# Fitting a nanobody to a helix-and-loop surface on a VapC family toxin

A surface that mixes hydrocarbon with charged and polar groups makes two demands: a binder must cover the greasy parts without stranding polar atoms away from water or a hydrogen-bond partner. Here a nanobody meets such a surface on a type II toxin-antitoxin system VapC family toxin from an Acidobacteriota bacterium. All structures and binding effects below are computed predictions, and none was measured.

Target sequence: MSKPTSVLDSSAILAVLNAENGATNVEPLLSRSIVSSVNVAEVLTKLVERNISLKNALENFLKLGLKIVEFDVNQAAKVAELRPVTKHLGLSLGDRSCLSLAISENITAVTADKIWSSLNLCKVKVIR

Starting nanobody: EVQLVESGGGLVQAGGSLRLSCVASGITIANNFLAWYRQPPGNERDWVATITPEGTNYADSVKGRFTVSRDNAKNTLYLQMNSLEPEDTATYYCWDFQNLIWGQGTLVTVSS

The predicted pose of the binder on its target:
């Protein structure tokens, strides 16, 4: 994979998998996007909650062709350090995992959540 | 070797101003997420301000009084502190998110 241009949060990935509004803004980015394994867990969990078997959820996810970035202790430290600057917005662990990758790689974070655009932390693309 | 070195701390009267510097060596900080933290005596380390290429953010307790900036040519992060109050007394640290490193700290004492 050439250098990635985007990090996808869970909402952007789910928009594609569920054919939600904004999916067409994400689809062209898939081949150059990465995702944190924390966000993968969130996506698979949401699909299982909707009564999709884990086998099918994983197959559908893997067809997207995203590079999965494993969540390690250095990323955990970075995610923790985002808490003070983001706490007024109530961002989840998964949100901060996505943002920390985008900041570390100096690339765009892609989300359905408009609130991210107010953070001044990295470039943000809001898909809907 | 990657280092962050703070300077500019000292004793200042309430209402006064100080400018702190954090000089980076071994890395270029131009595109990094940089932050200032402070640790009041006997207390936990608190976030103060952040600067990224996209902008700045401040803790509520310092908004309007403190300004973070950087000089890329000097590889230096700054914190301009105005209208200082005794509760601003703390050791101030700079932080580089990408490299997960802290400076050694510089002490600011604000007397009434």
């Amino acid at each position: 994979m050439s250098k990635p241009t985007s990090v996808l949060d869970s909402s952007a990935i789910l928009a594609v998998l569920n054919a939600e509004n904004g999916a067409t803004n994400v689809e062209p980015l898939l081949s150059r996007s990465i995702v944190s394994s924390v966000n993968v867990a969130e996506v698979l969990t949401k699909l299982v909650e909707r009564n999709i078997s884990l086998k099918n959820a994983l197959e559908n996810f893997l067809k997207l062709g995203l590079k999965i970035v494993e969540f390690d202790v250095n990323q955990a430290a970075k995610v923790a350090e985002l808490r003070p600057v983001t706490k007024h917005l109530g961002l989840s662990l998964g949100d901060r995992s996505c943002l920390s990758l985008a900041i570390s790689e100096n690339i765009t974070a892609v989300t359905a959540d408009k609130i991210w655009s107010s953070l001044n932390l990295c470039k943000v693309k809001v898909i809907r | 070797e990657v280092q962050l070195v703070e300077s500019g701390g000292g004793l200042v009267q309430a209402g006064g101003s100080l400018r702190l510097s954090c000089v980076a060596s071994g890395i270029t900080i131009a595109n990094n997420f940089l932050a200032w933290y402070r640790q009041p005596p006997g207390n936990e380390r608190d976030w103060v301000a952040t600067i990224t290429p996209e902008g700045t953010n401040y803790a509520d307790s310092v908004k309007g009084r403190f300004t973070v900036s950087r000089d890329n040519a000097k590889n230096t992060l700054y914190l301009q502190m105005n209208s200082l109050e005794p509760e601003d007394t703390a050791t101030y640290y700079c932080w580089d998110f990408q490299n997960l490193i802290w400076g050694q700290g510089t002490l600011v004492t604000v007397s009434s």

Residues are numbered sequentially along each chain, without an antibody numbering scheme.

In the starting model, the nanobody's Phe33 (CDR1) and Phe97 (CDR3) both rest on the target's helical Leu82 and Ile103. CDR2 meets the target's Leu119 to Lys123, mostly loop, while framework residues reach its Glu81, Pro84 and Val85. Each candidate mutates the running best, initially this design, and is compared with it.

## Thr52 to Asp, Gly55 to Met, Leu100 to Val

Together, these mutations are predicted to destabilize the complex greatly. In CDR2, Thr52 hydrogen-bonds to the backbone of target Asn120, which Gly55 grazes. In CDR3, Leu100 lies against target Asn74, Ala77 and Lys78. The candidate has no reliable pose, leaving its contacts and the responsible mutation unknown.

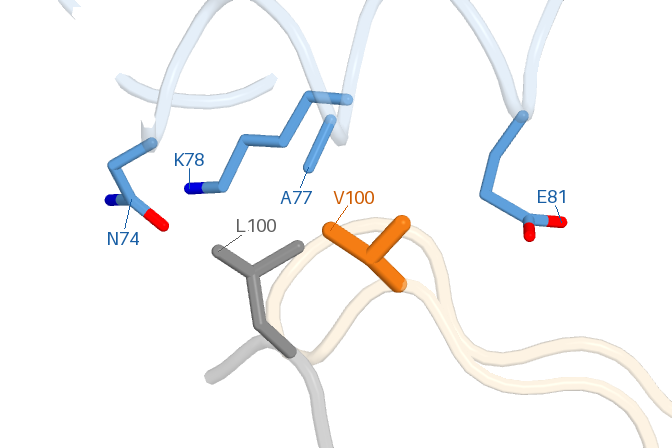
Leu100 to Val near target Asn74, Ala77 and Lys78, with the old side chain gray, the new one orange and target residues blue. These views use one predicted model apiece and draw its polar contacts as dashes; the text counts only contacts that most of the models share.

## Glu54 to Leu

Leucine at this CDR2 position is predicted to destabilize the complex. Glu54 lies along the target's Asn120, Leu121, Cys122 and Lys123. The new pose is uncertain, but leucine has less reach and no polar tip, which may suit this partly polar loop poorly.

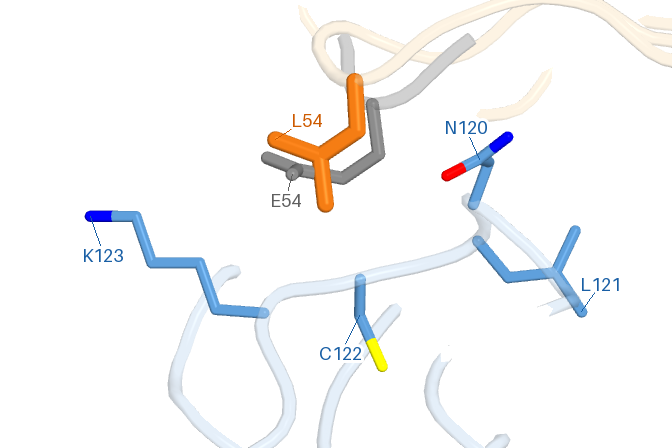
Glu54 to Leu beside target Asn120, Leu121, Cys122 and Lys123.

## Phe33 to Ser

A large destabilization is predicted. Phe33 covers the target's Leu82, Ile103 and Leu121. No dependable pose emerges, but small, polar serine plausibly leaves this hydrophobic cluster uncovered.

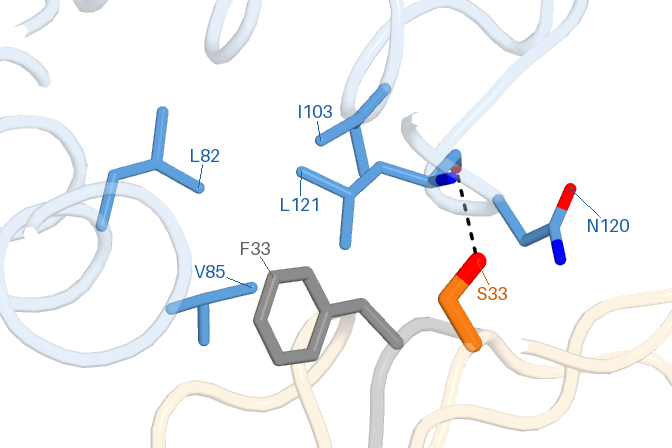
Phe33 to Ser facing target Leu82, Ile103 and Leu121.

## Phe33 to Met, Gly55 to Asp, Leu100 to Asn

This combination is predicted to destabilize the complex. It alters all three CDRs, at the hydrophobic cluster, beside target Asn120 and against target Lys78. With the pose unresolved, their effects cannot be separated.

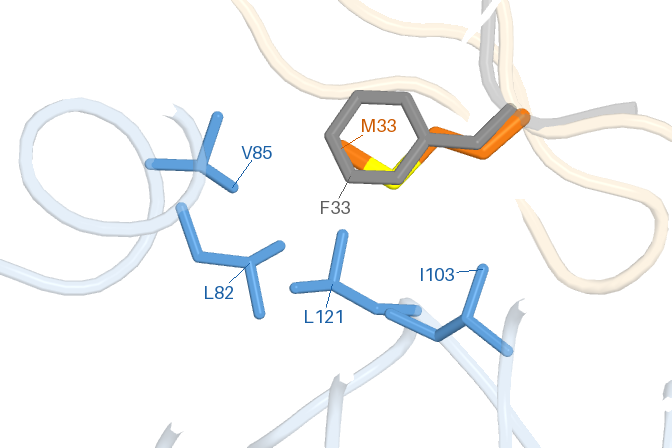
Phe33 to Met near target Leu82, Val85, Ile103 and Leu121.

## Leu100 to Val

On its own, this mutation is predicted to destabilize the complex. Valine branches closer to the backbone than leucine and might fit awkwardly beside the target's Asn74, Ala77 and Lys78, although the pose is too uncertain to tell.

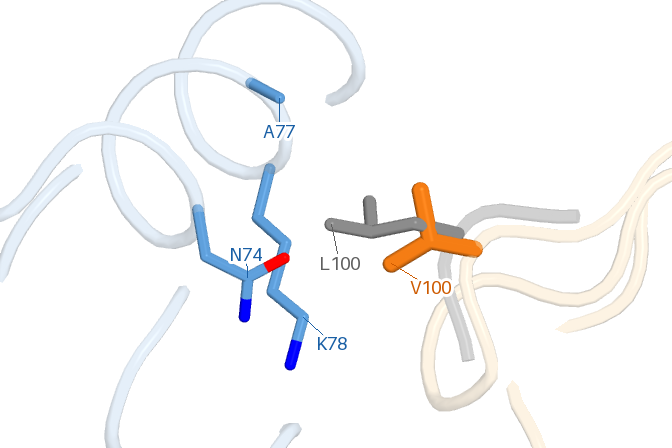
Leu100 to Val beside target Asn74, Ala77 and Lys78.

## Glu54 to Asp

The shorter acid is predicted to destabilize the complex sharply, and no trustworthy pose results. Aspartate keeps the charge, so reach along the target's Asn120 to Lys123 may matter more, as leucine also suggests.

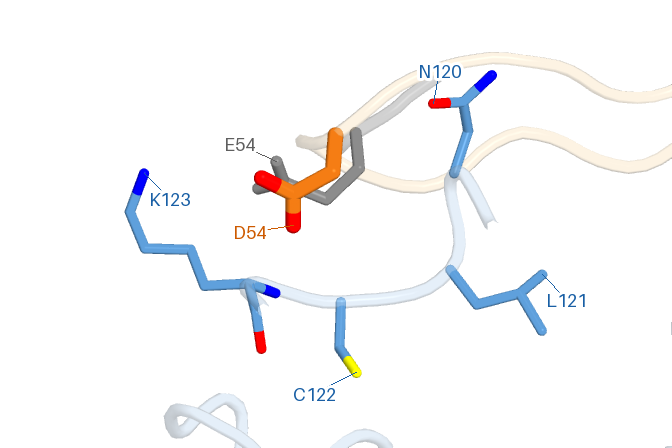
Glu54 to Asp beside target Asn120, Leu121, Cys122 and Lys123.

## Leu100 to Tyr

Predicted stability is essentially unchanged. Of leucine's target partners, tyrosine keeps only Ala77, and the nanobody's Glu54 loses touch with target Leu121. Leucine's particular packing therefore seems replaceable. The starting design remains the running best.

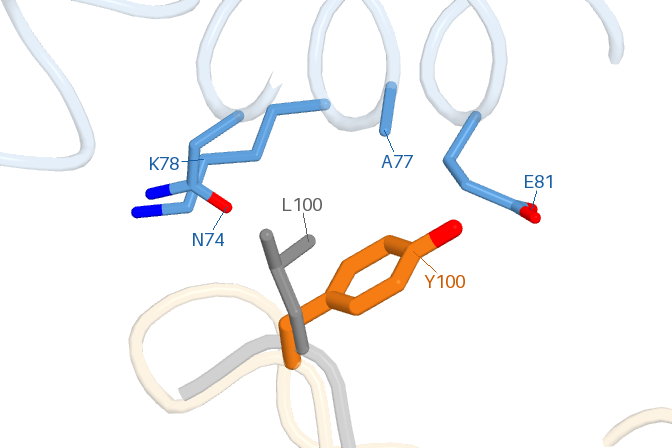
Leu100 to Tyr near target Asn74, Ala77, Lys78 and Glu81.

## Gly55 to Lys

Lysine here is predicted to destabilize the complex severely. Gly55 only brushes target Asn120, so lost contact explains little, and the new pose is unreliable. CDR2 may need glycine's backbone freedom or lack room for a long side chain.

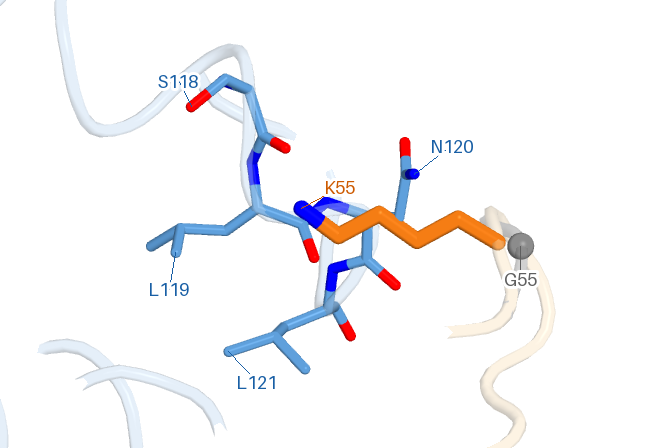
Gly55 to Lys, overlaid on the earlier design's pose, near target Ser118, Leu119, Asn120 and Leu121.

## Thr52 to Gln, Thr56 to Gln, Gln98 to Asn

The prediction is a strongly destabilized complex with no settled pose. Thr56 hardly meets target Asn120, but Thr52 and CDR3's Gln98 hydrogen-bond to the target backbone at Asn120 and Ile103, respectively. Such bonds depend on side-chain length, so either could be disrupted.

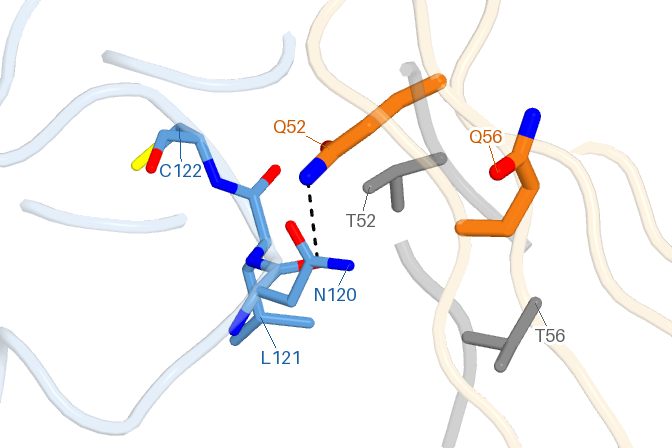
Thr52 to Gln and Thr56 to Gln near target Asn120, Leu121 and Cys122.

## Thr50 to Asp, Thr52 to Leu, Leu100 to Ile

These mutations, too, are predicted to destabilize the complex greatly. Thr50 in CDR2 skims target Val85, an unpromising neighbor for a charge, and leucine cannot make Thr52's side-chain hydrogen bond. Lacking a credible pose or separate tests, we cannot single out a cause.

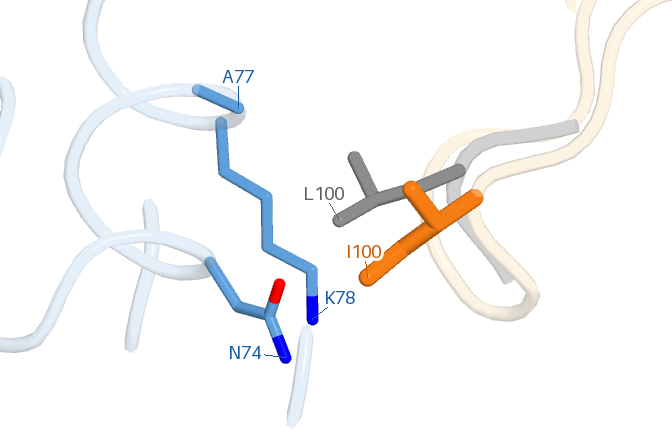
Leu100 to Ile, overlaid on the earlier design's pose, beside target Asn74, Ala77 and Lys78.

## Phe97 to Leu

Removing the ring is predicted to destabilize the complex substantially. Phe97 sits against the target's Lys78, Leu82, Ser100 and Ile103. The new pose is doubtful, but leucine, though hydrophobic, may be too small to span them.

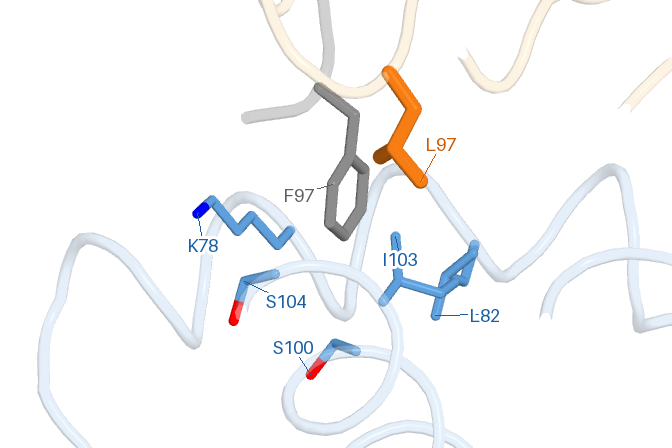
Phe97 to Leu among target Lys78, Leu82, Ser100 and Ile103.

## Phe33 to Met

Alone, methionine is predicted to stabilize the complex, and this candidate becomes the running best. Met33 retains the target's Leu82, Ile103 and Leu121, while the nanobody's Thr52 gains a hydrogen bond to the Leu121 backbone. A flexible hydrophobic chain may cover the cluster while letting CDR2 settle. The earlier combination containing Met33 probably suffered from its other mutations.

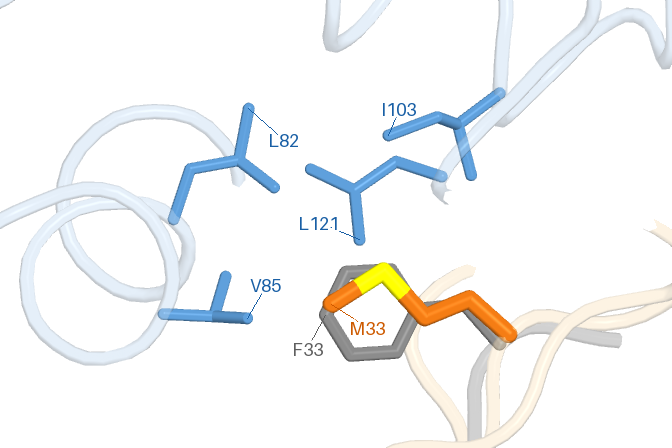
Phe33 to Met against target Leu82, Val85, Ile103 and Leu121.

## Phe97 to Tyr

In the Met33 design, tyrosine is predicted to destabilize the complex heavily. It adds a hydroxyl to the ring lying on target Leu82 and Ile103. That group may be hard to accommodate in this design, but no convincing pose is available to check.

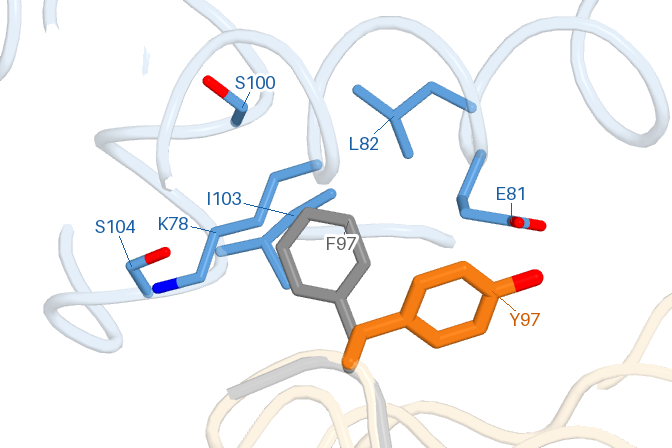
Phe97 to Tyr, overlaid on the earlier design's pose, among target Lys78, Leu82, Ser100 and Ile103.

## Asn31 to Glu, Glu54 to Tyr, Asn57 to Phe

The three are jointly predicted to stabilize the complex, giving a new running best. In CDR1, Glu31 packs against and hydrogen-bonds to target Asn106, which Asn31 only grazed. Tyr54 keeps glutamate's partners, apparently without needing its charge. In CDR2, Phe57 gives up asparagine's bond to the target's Leu119 backbone but extends from target Val85 onto Asn120 and Leu121.

Elsewhere, Thr50 settles on target Val85 and Phe97 reaches target Glu81, while Thr52 loses its recently gained bond. Broader packing may explain the gain, though this candidate isolates no single mutation.

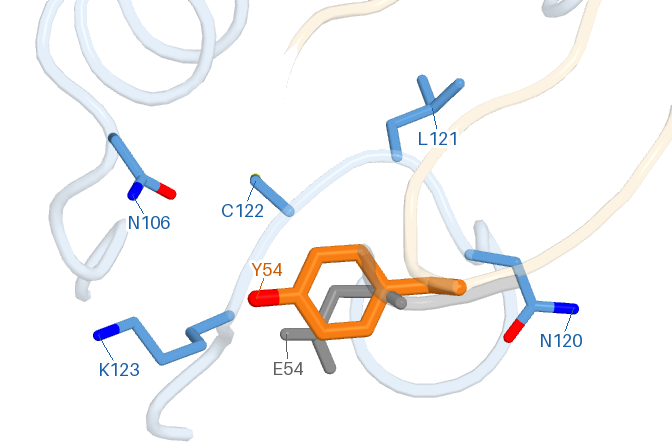
Glu54 to Tyr along target Asn120, Leu121, Cys122 and Lys123.

## Phe97 to Tyr, with Glu31, Tyr54 and Phe57 present

This time, tyrosine leaves predicted stability about level. It keeps most of phenylalanine's packing and hydrogen-bonds to target Ser100 and the target's Lys78 backbone. These bonds may only repay the cost of taking a hydroxyl out of water. The same mutation thus fares differently as its surroundings change. Phe97 stays.

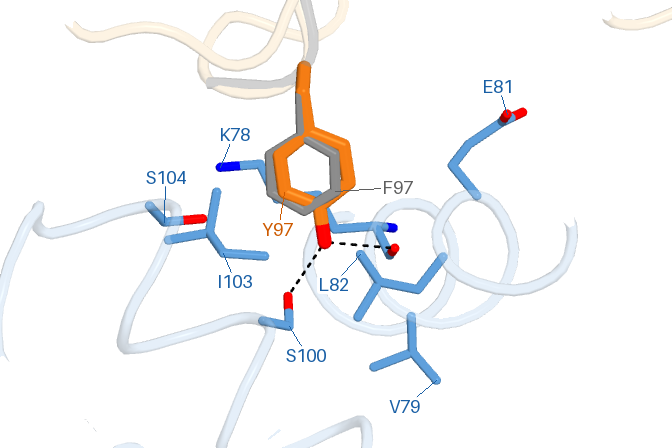
Phe97 to Tyr among target Lys78, Glu81, Leu82, Ser100 and Ile103.

## Leu100 to Ser

Serine is predicted to stabilize the complex and joins the running best. Leucine's packing on target Asn74 and Lys78 gives way to a hydrogen bond with Lys78. The nanobody's Phe97 gains a backbone hydrogen bond to that lysine, and Gln98 bonds to target Asn106. Meanwhile, Glu31 leaves Asn106 and framework Tyr37 loses its bond to target Glu81. A small polar residue may let CDR3 seat better, outweighing those losses.

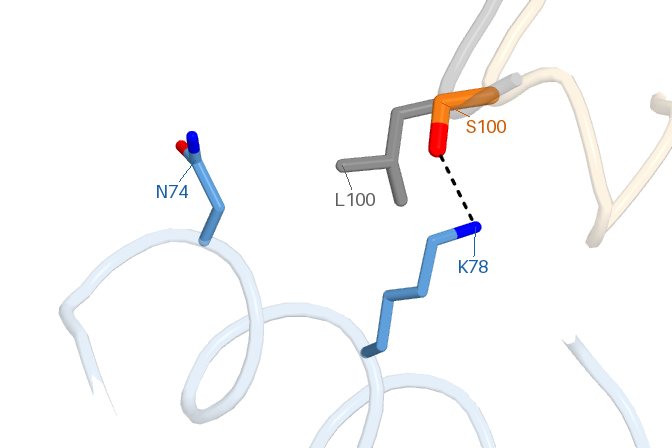
Nanobody Leu100 to Ser beside target Asn74 and Lys78.

## Phe57 to Asn

Restoring asparagine is predicted to destabilize the complex, so Phe57 stays. Asn57 touches target Val85 but leaves Asn120 and Leu121, without recovering its original backbone bond. Tyr54 also loses target Leu121, and Phe97 loses its Lys78 bond and Glu81 contact. New contacts by Tyr37, Trp47 and Thr52 apparently do not compensate. This reversal isolates a contribution from the Phe57 ring.

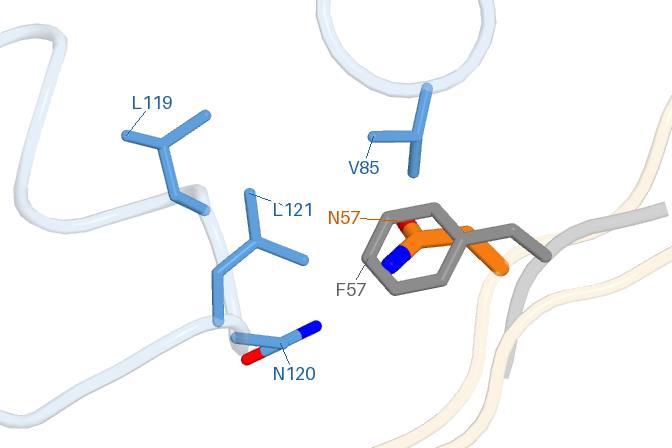
Phe57 to Asn near target Val85, Leu119, Asn120 and Leu121.

## The resulting design

The best design overall carries Asn31 to Glu, Phe33 to Met, Glu54 to Tyr, Asn57 to Phe and Leu100 to Ser. Its interface is confidently modelled, and its complex is predicted to be much more stable than the starting one.

Final nanobody: EVQLVESGGGLVQAGGSLRLSCVASGITIAENMLAWYRQPPGNERDWVATITPYGTFYADSVKGRFTVSRDNAKNTLYLQMNSLEPEDTATYYCWDFQNSIWGQGTLVTVSS

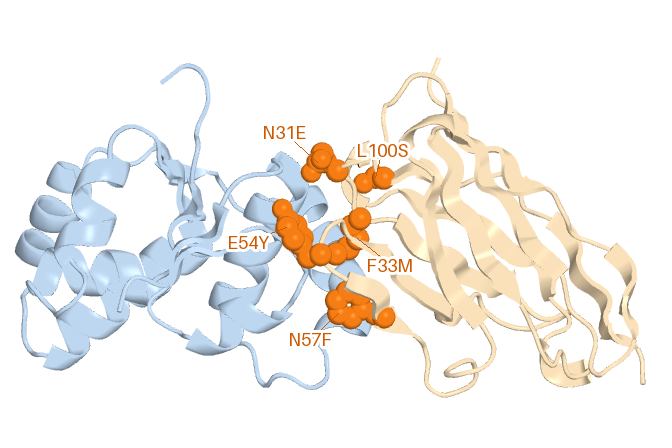
The whole final complex, with the target pale blue, the nanobody pale orange and side chains that differ from the start as orange spheres.

## What this target wants from a binder

The predictions favor hydrophobic cover over the target's Leu82 and Ile103, supplied by a flexible Met33 and an aromatic Phe97. They also favor a ring at nanobody position 57, bridging target Val85 and Leu121. Position 54 seems to need reach along the target loop, and tyrosine serves, although it was never tested alone. The nanobody's Trp47 and Trp95 extend the packing to target Pro84 and Glu81.

Around this core, the models favor well-placed polar groups: Thr52 for the target's Asn120 backbone, Gln98 for its Ile103 backbone and Asn106, and a small serine at nanobody position 100 for its Lys78. Glu31 has no demonstrated benefit of its own.

On the nanobody, the predictions argue against serine at 33, leucine or aspartate at 54, lysine in place of Gly55, leucine at 97 and valine at 100. Tyrosine at 97 is neutral at best, despite its added hydrogen bonds.